The starting design is an antibody Fv modelled against the N-terminal Ras-GEF domain of Ras guanine nucleotide exchange factor C from Dictyostelium discoideum.

Target: GNPQIMGGSLPQLVDKLTHHNISDPNFRDVFLLTFRAFTTPCNLFDLLVETFQRQKHLKNGRVVNVITSWVVHHFYDFEKDKLSDFTQDPNHNPQLLSEKLEQFIYSEDHQSVSQIKLQYF

Starting design: VH: EVQLVQSGAEVKKPGSSVKVSCKASGGNFSNYVISWVRQAPGQGLEWMGVIVPLFEAINYAQKFQGRVTITADESTSTAYMELSSLRSEDTAVYYCARVAMTPRSEYLDYWGQGTLVTVSS VL: NFMLTQPHSVSESPGKTVTISCTRSSGSIRKDFVQWYQQRPGSAPTTVIYEDSKRPSGVPDRFSGSIDSSSNSASLTISGLKTEDEADYYCQSYDSSIPNDVFGGGTKLTVL

Predicted complex (target, then binder):
């Protein structure tokens, strides 16, 4: 379906999550616990990367903090063991998600993504 | 302990609307995910949609898109489901249930008692 | 988009074992976890199996769940059948691509 979020859209919710002094760990933690009810890991990751590029000039690290928390506390999204490679859904695919994360890490300078690298590897 | 208590049975005319309430207790409603499921007499369970109250993030089943409105009020720990343009086929027991978020799945761990909605002329 | 297909009814005697199947129409049954709900007449459903084979607290170990990749199905097995097990049973899986919940059509278990 077409999820409705806070009277707006998922990109607007992701902006709220990553932009303001709403650096409330509870807001982020609940978001990472519940987002699969209204979007997919791959869709969320793509949005986070897009948000990172838009906010890059701010150098605030908030998107990196979200991704780090995702890796640390919800690593099962990146694990390949539940599904056989023959039957994986492109929209919910741990192999694809882990490839997206690694590509993001590779494409950015070390200092910007060092915390993600430390937790992932 | 988590409990979900729903509003009482209703009798409605075709073309009208019904709004069923679901009051939660025994937990932190801000962390809840609430799903709505209906069951026509003698029939199986049919998913209608889900809300994450903290984000007002809502996902509707395609069949009900345009007729169903799911909302929540954190101050009263209550979720609501409103179904409009009622037809006789909408006669059913309507359940709310809390979603337990597990790796790559959602399951309904606590159910309300159900609300019978009868649509008759 | 997939469907979950269950037999309409099954029956068995007290003390025996029954198995209820849940077949996924497209994509692998292993892709998304399967849950099982029990609904006694006049009552709301309750969870008896989640994540393919796990039991919530309070559910007896005579209830078990399993996955068969070759038939692309899940199974709920109830051993040591009791008359109180007479109920409707629903499998459910989460379609992660949409996303949404998918329920099987339900199976009426009769304990003779």
């Amino acid at each position: 379906g077409n999820p409705q979020i806070m009277g707006g859209s998922l990109p607007q919710l992701v902006d709220k999550l990553t932009h303001h002094n709403i650096s409330d760990p509870n807001f982020r933690d609940v978001f990472l616990l519940t987002f699969r009810a209204f979007t997919t890991p791959c869709n969320l990751f793509d949005l986070l990367v897009e948000t990172f590029q838009r906010q890059k000039h701010l150098k605030n690290g908030r998107v990196v903090n979200v991704i780090t928390s995702w890796v640390v506390h919800h690593f099962y999204d990146f694990e390949k063991d539940k599904l056989s490679d023959f039957t994986q859904d492109p929209n919910h695919n741990p192999q694809l998600l882990s490839e997206k994360l690694e590509q993001f890490i590779y494409s950015e300078d070390h200092q910007s993504v060092s915390q993600i690298k430390l937790q992932y590897f | 302990e988590v409990q979900l208590v729903q509003s009482g049975a209703e009798v409605k005319k075709p073309g009208s609307s019904v709004k069923v309430s679901c009051k939660a207790s025994g937990g932190n409603f801000s962390n809840y995910v609430i799903s709505w499921v209906r069951q026509a007499p003698g029939q199986g369970l049919e998913w209608m949609g889900v809300i994450v109250p903290l984000f007002e993030a809502i996902n509707y089943a395609q069949k009900f898109q345009g007729r169903v409105t799911i909302t929540a009020d954190e101050s009263t720990s209550t979720a609501y489901m409103e179904l409009s343009s009622l037809r006789s086929e909408d006669t059913a027991v309507y359940y709310c249930a809390r979603v337990a978020m597990t790796p790559r799945s959602e399951y309904l761990d606590y159910w309300g008692q159900g609300t019978l909605v009868t649509v008759s002329s | 988009n997939f469907m979950l297909t269950q037999p309409h009814s099954v029956s068995e005697s007290p003390g025996k074992t029954v198995t209820i199947s849940c077949t996924r129409s497209s994509g692998s049954i292993r892709k998304d976890f399967v849950q099982w709900y029990q609904q006694r007449p006049g009552s709301a459903p309750t969870t008896v199996i989640y994540e393919d084979s796990k039991r919530p607290s309070g559910v007896p170990d005579r209830f078990s769940g399993s996955i068969d990749s070759s038939s692309n199905s899940a199974s709920l097995t109830i051993s040591g059948l009791k008359t109180e097990d007479e109920a409707d049973y629903y499998c459910q899986s989460y379609d992660s691509s949409i996303p949404n919940d998918v329920f099987g059509g339900g199976t009426k278990l009769t304990v003779l």

Every structure and binding verdict here is computed, not measured. Antibody residues are marked HC (heavy chain) or LC (light chain) and numbered sequentially along each chain; unmarked residues belong to the target.

CDR-H2 lies against a hydrophobic patch, with HC Phe55 touching Leu13, Phe27, Val30 and Phe31, and HC Val52 and HC Ala57 meeting Phe38. HC Glu56 and HC Ile58 form backbone hydrogen bonds with Met6 and Gln4. CDR-H3 reaches Thr34, Arg36 and Tyr76, while LC Tyr94 hydrogen-bonds to the Arg36 backbone.

Q: How should HC F55L + HC A57V rank against the starting design?

A: Far below it in predicted binding. The pair shrinks the side chain in the hydrophobic patch and enlarges the one beside Phe38. The variant cannot be placed reliably, so no new contacts explain the drop.

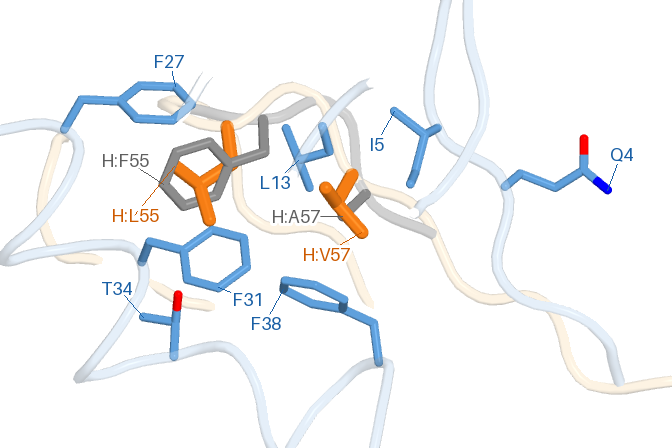
HC F55L + HC A57V near Leu13, Phe27, Phe31 and Phe38, with old side chains gray, new ones orange and target residues blue. Throughout, dashed lines are the polar contacts of just the one model drawn; the description keeps to bonds found in a majority of the models.

Q: Does HC N31L improve the fit at the interface?

A: No, predicted binding is essentially unchanged. HC Asn31 grazes Asn26, Val30 and Thr34, whereas leucine rests against Val30. That nonpolar contact apparently adds little.

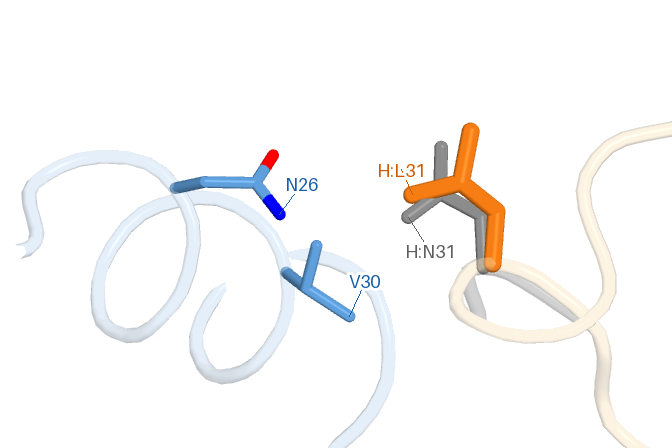
HC N31L beside Asn26 and Val30.

Q: Does HC S30Y + HC M101F improve or worsen binding?

A: Neither; the prediction is neutral. HC Ser30 only brushes Val30, while tyrosine lies against it and hydrogen-bonds to Asn26. HC Phe101 keeps Thr34 and trades Arg36 for Leu33. The antibody shifts and loses its backbone bonds to Gln4 and Met6, perhaps offsetting the gains.

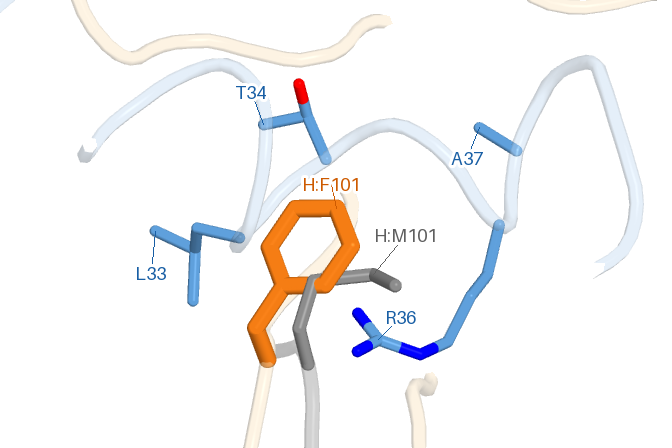
HC M101F with Leu33, Thr34 and Arg36.

Q: Where does HC I58L + LC S96D rank against the current lead, still the starting design?

A: Below it in predicted binding. HC Leu58 keeps the Gln4 backbone bond and adds contact with Met6. LC Asp96 hydrogen-bonds to His92, which serine already touched, but sits near the negatively charged Asp89. Repulsion may contribute, though neither mutation is tested alone.

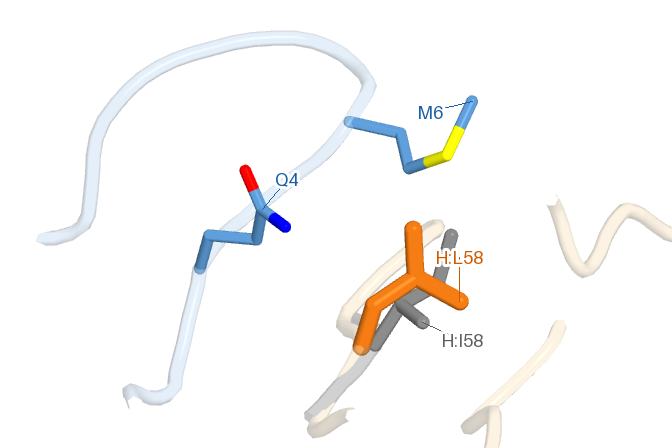
HC I58L beside Gln4 and Met6.

Q: Does HC F55L + HC I58L make the surfaces more complementary?

A: No, modelled binding is much worse. HC Leu55 gives up Leu13 for Phe38, and HC Leu58 bonds to the backbone of Met6 instead of Gln4. The antibody shifts, suggesting that the loop settles into a less favorable alignment.

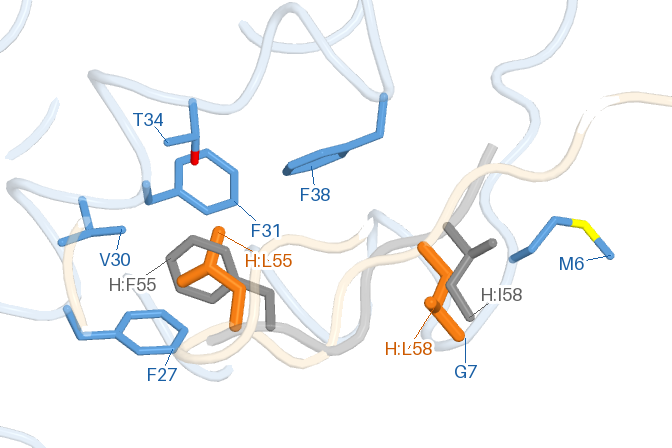
HC F55L + HC I58L with Met6, Gly7, Phe27, Phe31 and Phe38.

Q: Does HC V50L + HC A57Y help or hurt binding?

A: It hurts badly in the prediction. Both mutations add bulk, where HC Val50 skims Ala37 and HC Ala57 meets Phe38. Crowding is plausible, but there is no dependable structure to confirm it.

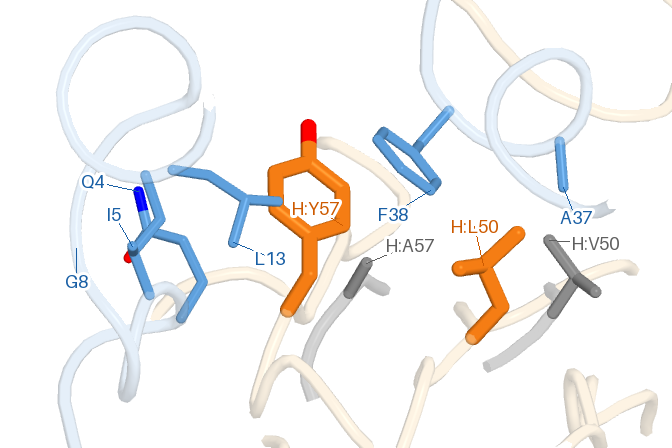
HC V50L + HC A57Y near Ile5, Leu13, Ala37 and Phe38.

Q: How should HC A57V + LC Y94H rank against the current lead?

A: Above it in predicted binding, so both mutations carry forward. HC Val57 keeps Phe38 and also reaches Ile5, while LC His94 preserves tyrosine's hydrogen bond to the Arg36 backbone. HC Asn59 gains contact with Phe38 too. Snugger packing may help, but the credit belongs to the pair.

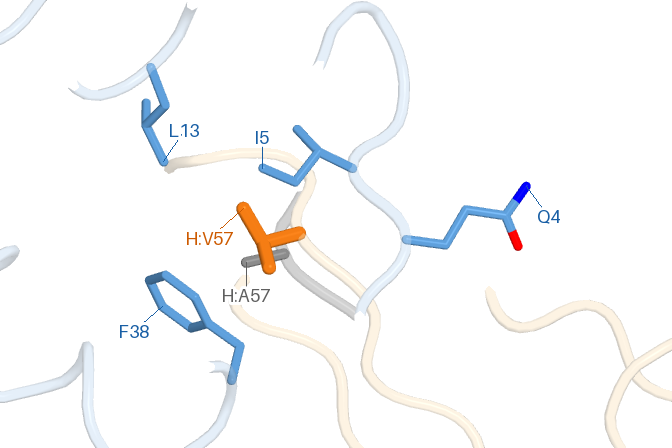
HC A57V with Ile5, Leu13 and Phe38.

Q: Does HC F55L + LC S96D improve complementarity?

A: No, predicted binding falls sharply. HC Leu55 again exchanges Leu13 for Phe38. LC Asp96 stays on His92, though its backbone bond moves to Asn91. The antibody repositions, separating HC Val33 from Thr34 and HC Val52 from Phe38, which may account for the cost.

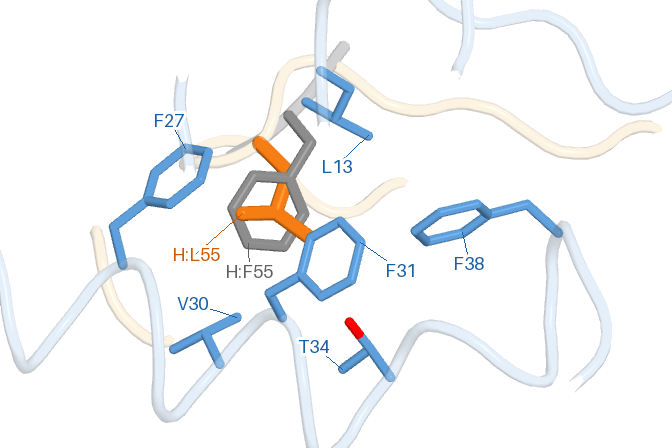
HC F55L among Leu13, Phe27, Val30, Phe31 and Phe38.

Q: Is HC F55M + LC R30F better or worse for binding?

A: Far worse, as computed. Methionine touches the same residues as HC Phe55, and LC Phe30 settles against Phe86, which arginine only grazed. These contacts do not explain the loss.

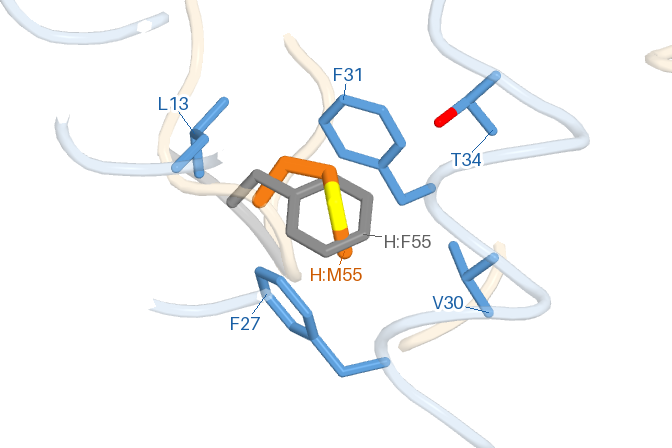
HC F55M among Leu13, Phe27, Val30 and Phe31.

Q: Where does LC S97D stand against the current lead?

A: Level with it in predicted binding. Serine lightly touches Thr40, Asp89 and His92, and aspartate just brushes Thr40 and His92. The position seems too peripheral to matter much.

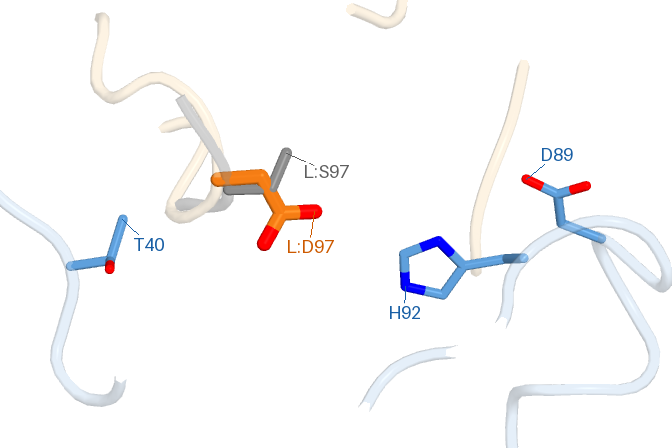
LC S97D near Thr40, Asp89 and His92.

Q: Does HC P103S + LC P99D give a better fit?

A: No, expected binding is much worse. HC Pro103 rests on Tyr76 and LC Pro99 on Phe38 and Thr39, but their replacements yield no reliable placement. Swapping rigid, nonpolar rings for polar side chains may cost both packing and loop shape.

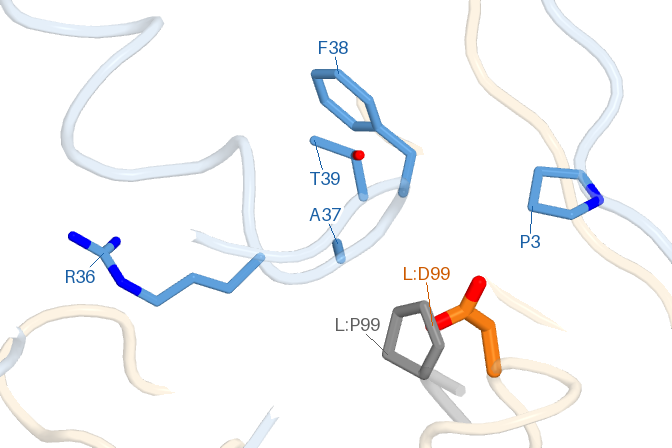
LC P99D near Pro3, Phe38 and Thr39.

Q: Does HC F55L + HC I58A improve or worsen binding?

A: It improves predicted binding, and this variant becomes the current lead. HC Leu55 keeps Phe27 and Phe31, loses Leu13 and Val30, and gains Phe38. HC Ala58 releases Met6 but retains the Gln4 backbone bond, which needs no large side chain.

Every earlier variant with HC F55L fared far worse. A smaller residue at HC 58 may let the loop accommodate leucine without displacing the antibody, although HC I58A is never tested alone.

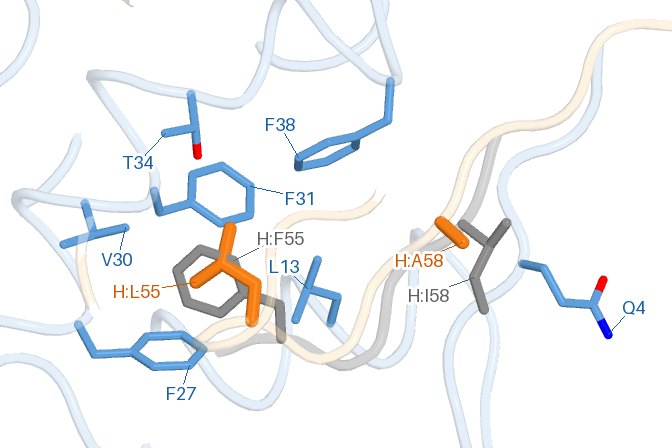
HC F55L + HC I58A with Gln4, Phe27, Phe31 and Phe38.

Q: How should HC V57A + HC M101A rank against the current lead?

A: About level in predicted binding. HC Ala57 loses Ile5 but holds Phe38, and HC Ala101 scarcely reaches Leu33, where methionine covered Leu33 and Thr34. New contacts elsewhere, including a backbone bond from HC Ala58 to Ile5, may compensate.

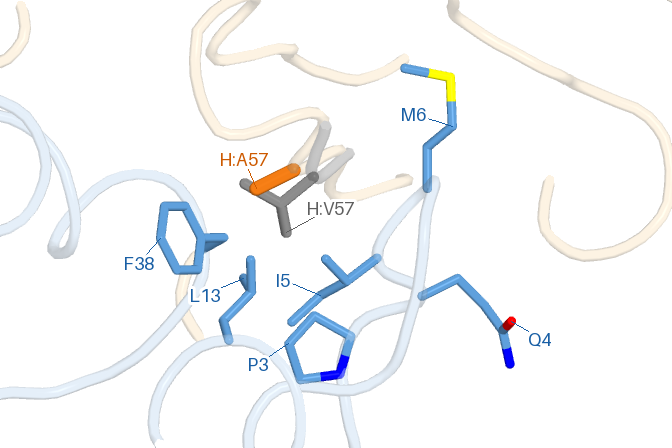
HC V57A with Ile5, Leu13 and Phe38.

Q: Does HC E106Q improve complementarity?

A: Yes, predicted binding improves slightly, and the mutation joins the current lead. Glutamine lies against Arg36 just as glutamate did, without the negative charge. Meanwhile, HC Arg104 loses a salt bridge to Glu79, so the contacts offer no clear reason for the small gain.

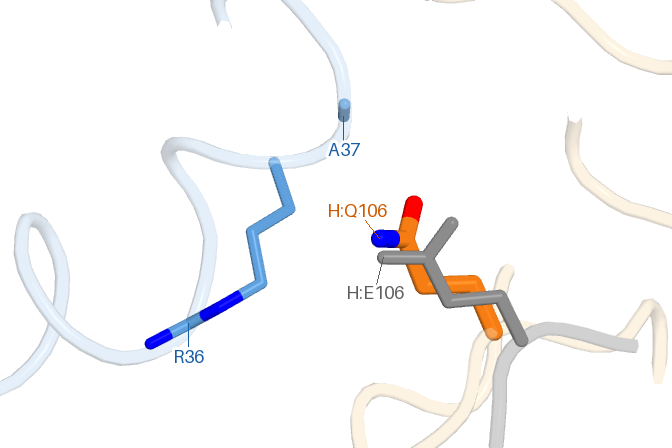
HC E106Q beside Arg36 and Ala37.

Q: Does HC V57A + LC S97E help or hurt binding?

A: Neither, by the prediction. HC Val57 now touches Leu13 and Phe38, and alanine keeps only Phe38. LC Glu97, like serine, just skims Thr40. Backbone bonds to Gln4 and Met6 return, possibly balancing the lost packing.

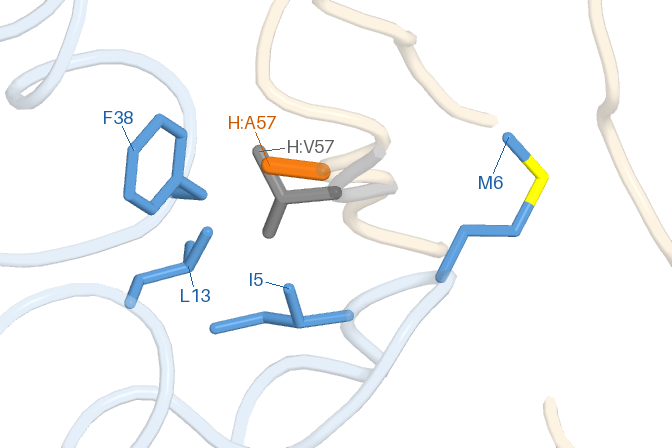
HC V57A near Met6, Leu13 and Phe38.

Q: Where does HC Q106W + LC R30W rank against the current lead?

A: Level with it in modelled binding. HC Trp106 adds Thr34 and Ala37 to the Arg36 contact, and LC Trp30 reaches Leu83, where arginine had no steady partner. LC Ser28 loses Phe86. The large rings seem to fit without any net benefit.

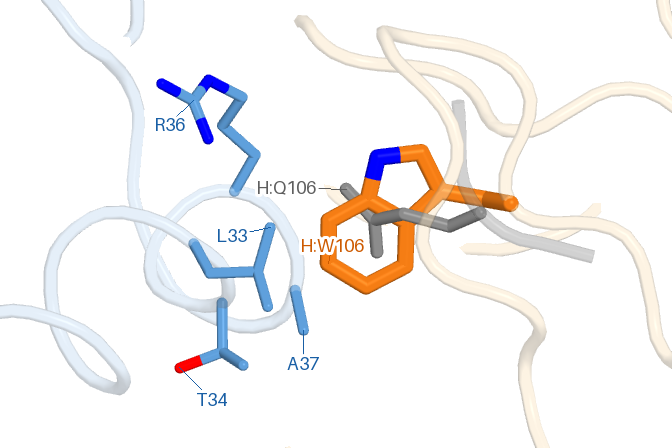
HC Q106W with Thr34, Arg36 and Ala37.

Q: Does HC M101A alone improve the fit?

A: No, predicted binding stays about the same. Alanine gives up methionine's contacts with Leu33 and Thr34, while the backbone bonds to Gln4 and Met6 reappear. Together with the neutral variant containing HC Phe101, this suggests a tolerant position.

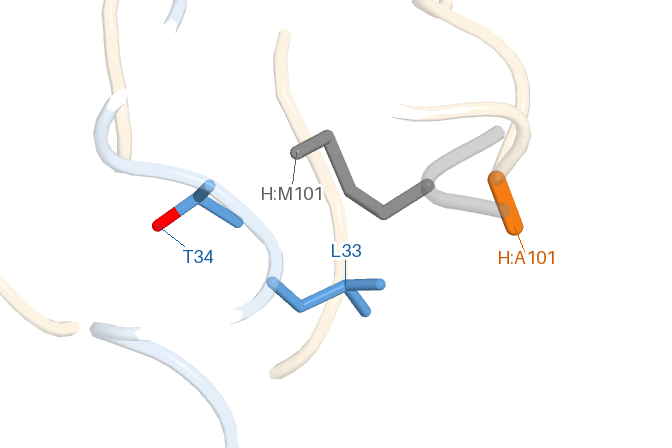
HC M101A beside Leu33 and Thr34.

The best design overall carries HC F55L + HC A57V + HC I58A + HC E106Q + LC Y94H. Its predicted binding is far better than the starting design's, and its interface is modelled with confidence.

Final design: VH: EVQLVQSGAEVKKPGSSVKVSCKASGGNFSNYVISWVRQAPGQGLEWMGVIVPLLEVANYAQKFQGRVTITADESTSTAYMELSSLRSEDTAVYYCARVAMTPRSQYLDYWGQGTLVTVSS VL: NFMLTQPHSVSESPGKTVTISCTRSSGSIRKDFVQWYQQRPGSAPTTVIYEDSKRPSGVPDRFSGSIDSSSNSASLTISGLKTEDEADYYCQSHDSSIPNDVFGGGTKLTVL

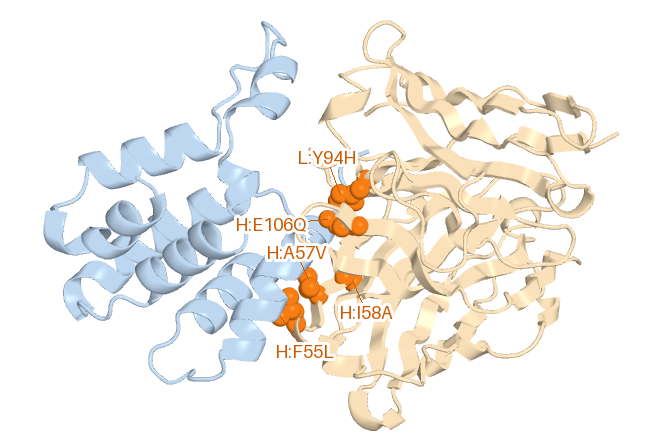
The final complex, with the target pale blue, the antibody pale orange and side chains that differ from the start as orange spheres.

For this target, the predictions favor a compact hydrophobic CDR-H2. HC Val52, HC Leu54, HC Leu55 and HC Val57 together cover Leu13, Phe27, Val30, Phe31, Thr34 and Phe38. Leucine at HC 55 is favored only in the company of alanine at HC 58; otherwise, variants keeping phenylalanine do much better. HC 57 suits a small nonpolar residue, either valine or alanine.

Around that core, the favored design keeps HC Pro103 on Tyr76 and LC Pro99 on Phe38 and Thr39. Polar side chains at HC Asn59 and LC His94 hydrogen-bond to the backbone of Ala37 and Arg36, and glutamine has a slight edge over glutamate at HC 106. Changes at HC 31, HC 101 and LC 97 make little difference.

The predictions argue against enlarging HC 50 and HC 57 together or replacing both prolines with polar residues. Methionine at HC 55 and aspartate at LC 96 also look unfavorable, though each appears only alongside another mutation.